# Nanobody design against an AbiEi family antitoxin domain

The nanobody covered a surface made mostly of loop, with aromatic and basic side chains and two neighbouring strand residues. The target was a type IV toxin-antitoxin system AbiEi family antitoxin domain-containing protein from a Verrucomicrobiota bacterium. All structures and outcomes here were computed, and none was measured experimentally.

Target sequence: MTLLKKSALKNQTRLFTVASSQGGYFTAKQAENAGFIRTNHAYHVRVGNWERQHPGIFRLAYYPFPSRSDLILWSLWSRDHNDVPRGIYSHQSALSIYDLSNLMPSKLHMTVPWKFRKGSKIPPVLRLHFSDLQPSEIEERDGYQVTRPMKTILDLIEAKEISNGQVSQALHEARTRGLVTEKEIQKNHIQLAPFLF

Starting nanobody: QVQLVESGGGLAKPGGSLRLSCVATGTFIKILVMGWYRQAPGKDRELVAEITRGGTTTYADSVKGRFTISRDDAKNAVYLQMSDLKSEDTAVYYCNIHLVLEEDGPLYNKDYWGQGTRVTVSS

In silico complex, binder last:
Amino acid sequence: MTLLKKSALKNQTRLFTVASSQGGYFTAKQAENAGFIRTNHAYHVRVGNWERQHPGIFRLAYYPFPSRSDLILWSLWSRDHNDVPRGIYSHQSALSIYDLSNLMPSKLHMTVPWKFRKGSKIPPVLRLHFSDLQPSEIEERDGYQVTRPMKTILDLIEAKEISNGQVSQALHEARTRGLVTEKEIQKNHIQLAPFLF
Amino acid sequence: QVQLVESGGGLAKPGGSLRLSCVATGTFIKILVMGWYRQAPGKDRELVAEITRGGTTTYADSVKGRFTISRDDAKNAVYLQMSDLKSEDTAVYYCNIHLVLEEDGPLYNKDYWGQGTRVTVSS
């Protein structure tokens, strides 16, 4: 194996390692860090090695799609200048992620920091909420983040985008499954009281 | 489409006070962050103070305790109350507003800047 072929194999291995942790998705910066120079990215798309999913976001061709691969894609869209995802799924989308509702939201609900900035249009699939979330309010998942169940319920109460009955049903289900604790419920009693029946 | 109108600058003596105002006009959905930056001759533009829609304030160390930022969302306005002014406060002060708007269908979040208002502090 020539030195050039050994180098290309190392680049492909590094890219596969990154992509396999993200459902086959990767960013242009991640590809560069793996050794794929920017001027060659269009070539890899053209010859069918990669599939472009959004500007600056690709997938390895033929990589199996995991369930909810859309959550990984739009988390990567929310990356800042350091290539760090800033979007955290919340509200109706967090309910779907936890299986706390039969609602079929028409958009992916994502919370971003107050100072979140993108120069381009907000993708129509996204419903952005603006807030600076505390680390204790966030749950890590494979390739994305979501608000923890108690925060999700409190967000829905504040936003008033779903009915009180839907909030109560989600709260009851979360309580029954142990996703929220009695201590958490007591701590938030004032806000939760109208929904506890 | 969005215009920022600044006022309240001028000449002050050391120890004096000024109140800067900035009003956003035009078509937009909501203002997320409002703030004031300043640029003295020969220096880079720097943050003076900012306030989020949620009410969180941030101040530069050089103005803490002397300047107060506030906002009035009903008027789409941000204010900077400057007290105990010093010669090093001399600068052009710029309003900055980060907001959400709809433009030909899609939503955007964009920054807008005022033209600047001069503040001079001299004896």

The site comprised target loop residues between W114 and P124, with L128 and F130 in strands. Numbering runs sequentially along each chain, without an antibody scheme. Each variant was built from, and compared with, the best design so far.

## 1. L32V and D111Q

My read on L32V with D111Q was a large predicted loss in affinity. Binder L32 in CDR1 had rested against target W114 and F130, while D111 in CDR3 had formed a salt bridge with target R117. The variant could not be placed reliably, and the effects of the shorter side chain and missing charge could not be separated.

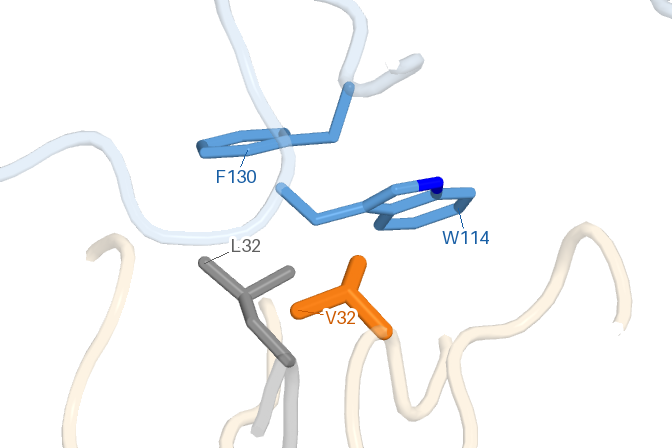
L32V beside target W114 and F130, with the old side chain gray, the new one orange and target residues blue. In every panel, a dashed line is a polar contact in that particular model; the text goes by what most predictions agree on, which may be fewer bonds.

## 2. P106H

The predicted affinity class for P106H was improved. Both residues at this CDR3 position lay against target K121, but binder H98 gained a hydrogen bond to target R117. Removing proline's backbone constraint may have let the loop settle differently. The mutation was carried forward.

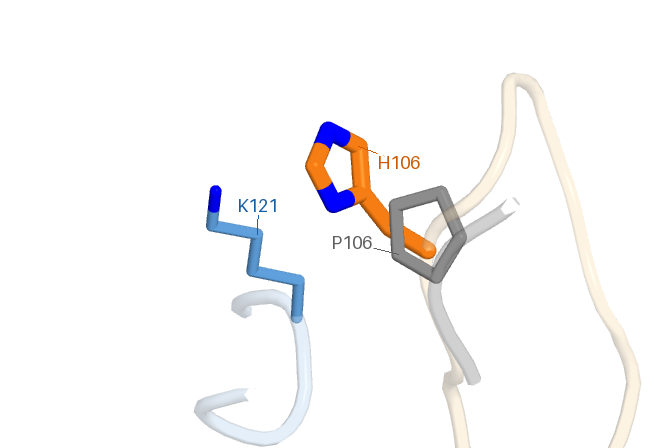
P106H with target K121.

## 3. G54T and H98D

For G54T with H98D, predicted binding moved sharply downward. Binder G54 in CDR2 had only grazed target W114, whereas H98 in CDR3 had packed against and hydrogen-bonded to target R117. Aspartate might seem a natural partner for arginine, but no dependable pose emerged, and either mutation could have been responsible.

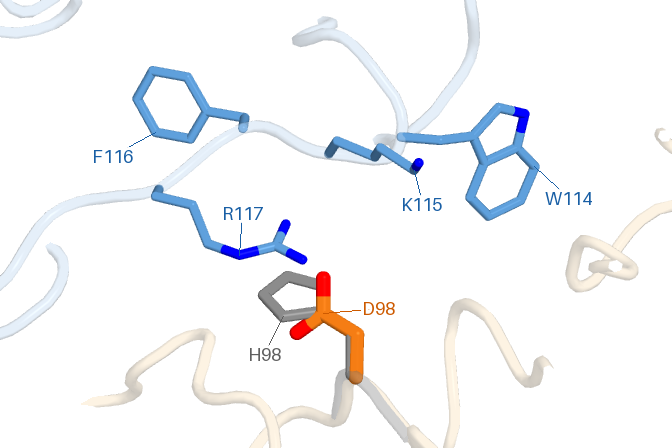
H98D laid onto the earlier design's pose, with target W114, K115, F116 and R117.

## 4. L107I

I read L107I as making no real difference to predicted affinity. Both CDR3 residues packed against target I122 and made a backbone-to-backbone hydrogen bond with it, which probably depended little on side-chain branching. Leucine stayed.

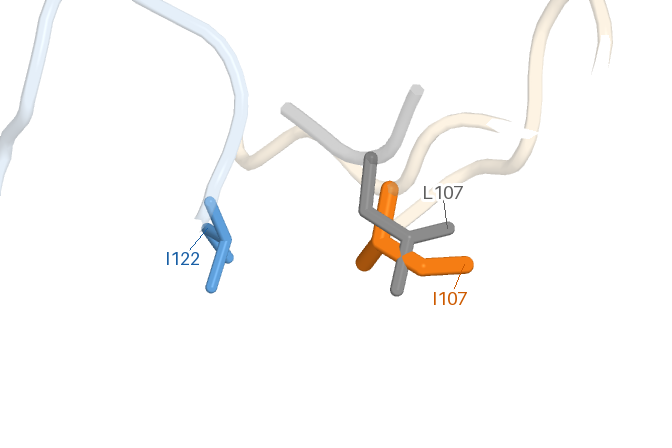
L107I with target I122.

## 5. Y108H

Y108H fell into the compromised class for predicted affinity. The CDR3 tyrosine had covered target S120 and K121, while histidine touched only K121. The smaller ring apparently spanned too little of this loop.

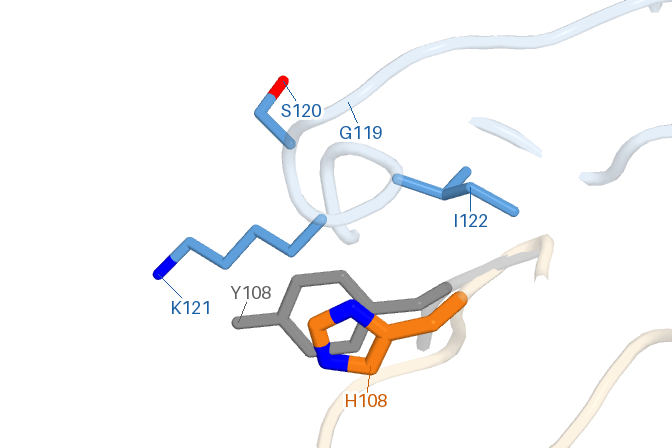
Y108H with target G119, S120, K121 and I122.

## 6. N109P

With N109P, the direction of predicted binding was downward. The CDR3 asparagine had hydrogen-bonded to the backbone of target F116; proline, which cannot donate a hydrogen bond, touched target I122 instead. Binder H98 gained contact with target K115 but lost its hydrogen bond to R117, suggesting that the rigid ring disturbed the loop.

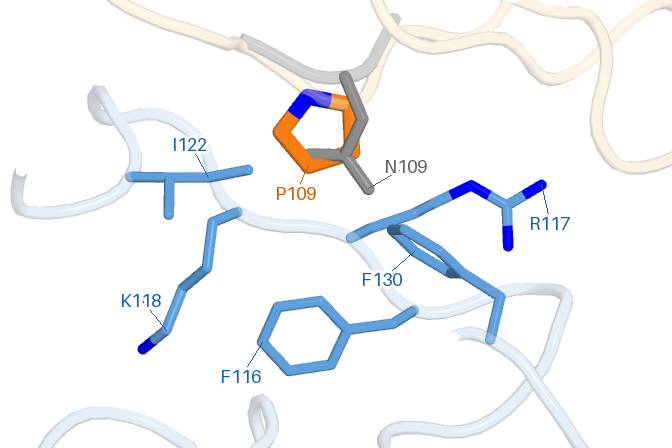
N109P with target F116, R117, K118, I122 and F130.

## 7. Y108E

My read on Y108E was a steep drop in predicted affinity. Tyrosine's packing against target S120 and K121 gave way to an uncertain binding pose. A negative charge near the lysine apparently could not substitute for a broad ring.

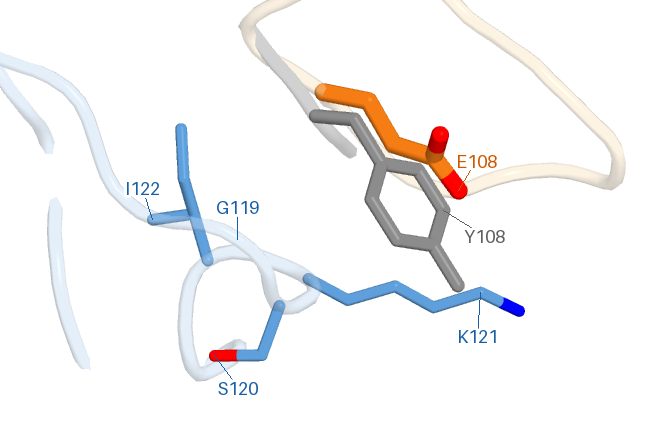
Y108E with target G119, S120, K121 and I122.

## 8. L32P

Predicted affinity for L32P was severely compromised. Leucine had bridged target W114 and F130, and the proline variant found no reliable placement. Proline's shorter reach or its constraint on the CDR1 backbone could explain this.

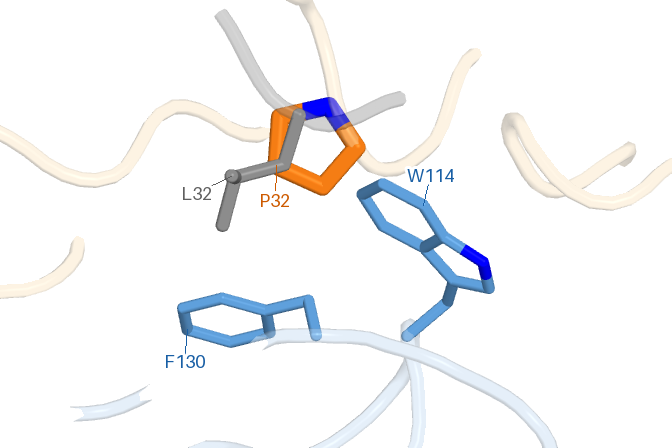
L32P with target W114 and F130.

## 9. R53G

R53G sent predicted binding sharply upward. The CDR2 arginine had leaned on target W114, which glycine scarcely reached. Elsewhere, binder K30 gained contact with W114, V33 with target K115, and N109 added a hydrogen bond to the backbone of target K118. Removing a bulky, positive side chain may have let the nanobody seat better on this basic surface. The variant became the best design so far.

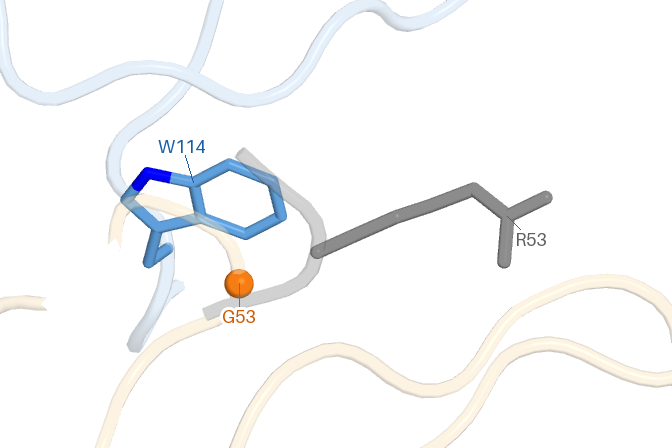
R53G with target W114.

## 10. T52M

I read T52M as leaving predicted affinity about the same. In CDR2, methionine kept threonine's contact with target W114 and also reached K115. However, binder K30 lost W114 and V33 lost K115, so gains and losses plausibly cancelled. Threonine stayed.

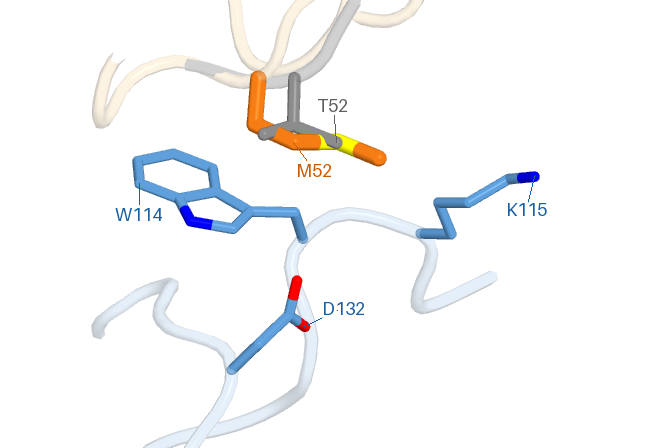
T52M with target W114, K115 and D132.

## 11. H106R

The predicted affinity class for H106R was compromised. Arginine still lay against target K121, but binder N109 lost its hydrogen bonds to the backbone of target F116 and K118. A positive charge beside the lysine may have displaced CDR3.

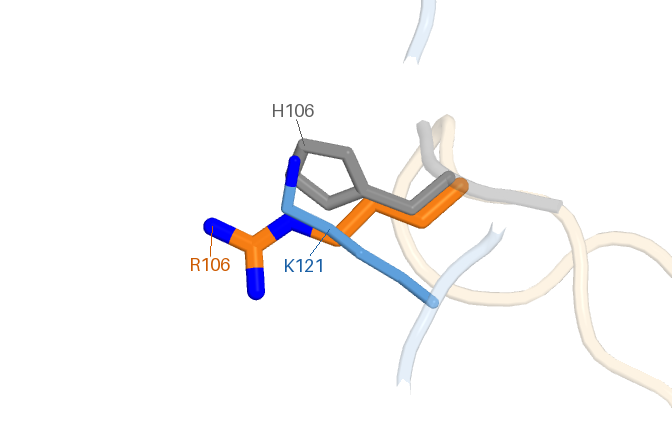
H106R with target K121.

## 12. V33M and E50Q

For V33M with E50Q, predicted binding ran steeply downward. In CDR1, methionine kept valine's contact with target W114 but not K115. In CDR2, glutamine gave up the salt bridge to K115 and found no stable partner. Binder N109 gained target I122, but K30 and L32 lost W114, and V100 lost target F130. Added bulk, lost charge or both may have shifted the interface.

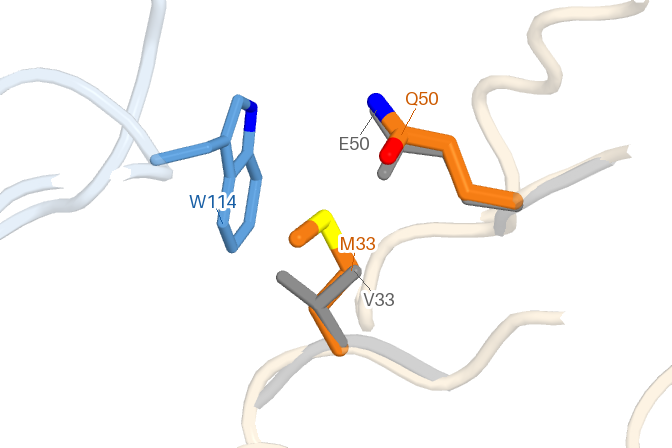
V33M and E50Q with target W114, the old binder laid onto the new pose.

## 13. N109F and D111S

My read on N109F with D111S was a gain in predicted affinity. Phenylalanine replaced asparagine's hydrogen bonds to the target backbone with packing against F116, R117, K118, I122, L128 and F130. Serine made no lasting contact, giving up the salt bridge to R117, and binder V33 lost target W114. Burying the ring plausibly outweighed these losses, though neither mutation was tried alone. Both were carried forward.

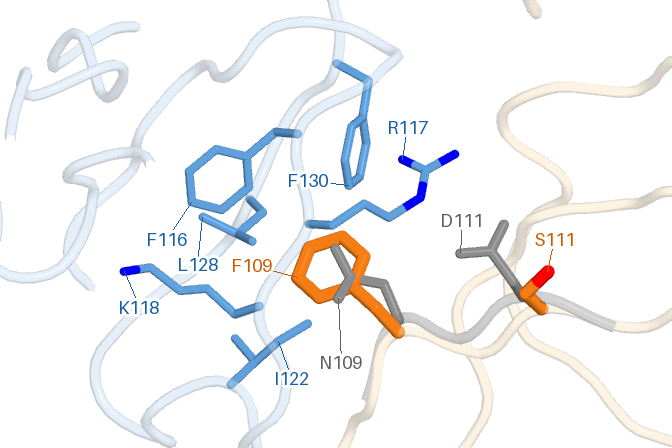
N109F and D111S with target F116, R117, K118, I122, L128 and F130.

## 14. G53S

G53S belonged in the compromised class for predicted affinity. Serine touched target W114 more fully than glycine had, so the contacts alone did not explain the loss. As with arginine earlier, the position may have needed glycine's small size or backbone freedom.

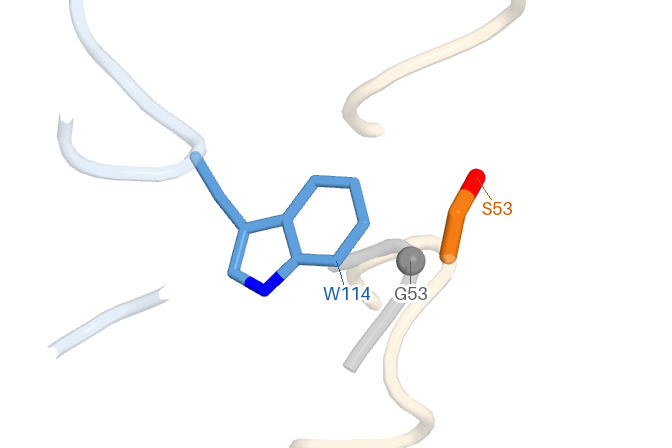
G53S with target W114.

## 15. G53Y and Y108W

With G53Y and Y108W, predicted binding turned sharply downward. The new tyrosine pressed against target W114, and tryptophan preserved the contacts with target S120 and K121, but binder K30 lost both W114 and F130. Crowding at position 53 would fit the earlier results, although the tryptophan's share remained unknown.

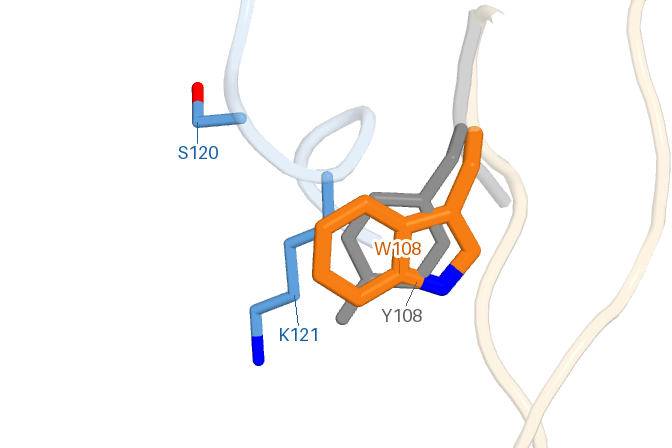
Y108W with target S120 and K121.

## What the predictions favor

The best design overall came from variant 13 and carried R53G, P106H, N109F and D111S. Its modelled interface was confident, and its predicted binding was far better than the starting nanobody's.

Final nanobody: QVQLVESGGGLAKPGGSLRLSCVATGTFIKILVMGWYRQAPGKDRELVAEITGGGTTTYADSVKGRFTISRDDAKNAVYLQMSDLKSEDTAVYYCNIHLVLEEDGHLYFKSYWGQGTRVTVSS

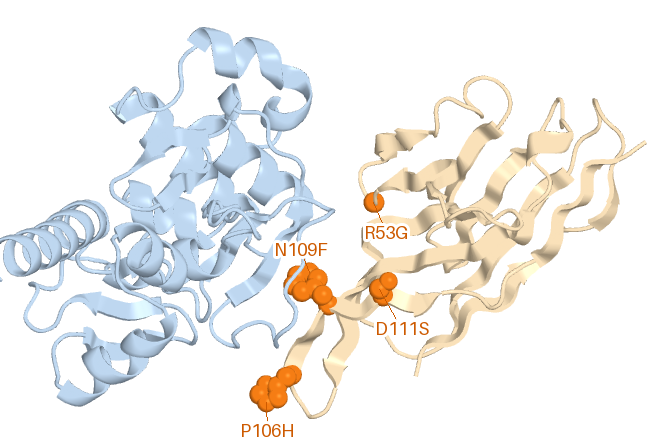
The final complex, with the target pale blue, the binder pale orange and side chains differing from the start as orange spheres.

The predictions favor nonpolar packing around target W114 and F130. Binder K30 and L32 contacted both, with T52 on W114 and V100 on F130. Beside W114, glycine was preferred at binder position 53.

In CDR3, they favor histidine at 106 against target K121, leucine or isoleucine at 107 pairing with target I122, and tyrosine at 108 across target S120 and K121. Phenylalanine at 109, tested only alongside S111, reached both loop and strands. Binder E50 with target K115 and H98 with target R117 are polar pairings worth keeping, though neither was changed alone; the D111 salt bridge was dispensable in the final design.

The predictions argue against proline at binder positions 32 or 109, arginine at 106, histidine or glutamate at 108, and adding a side chain at 53.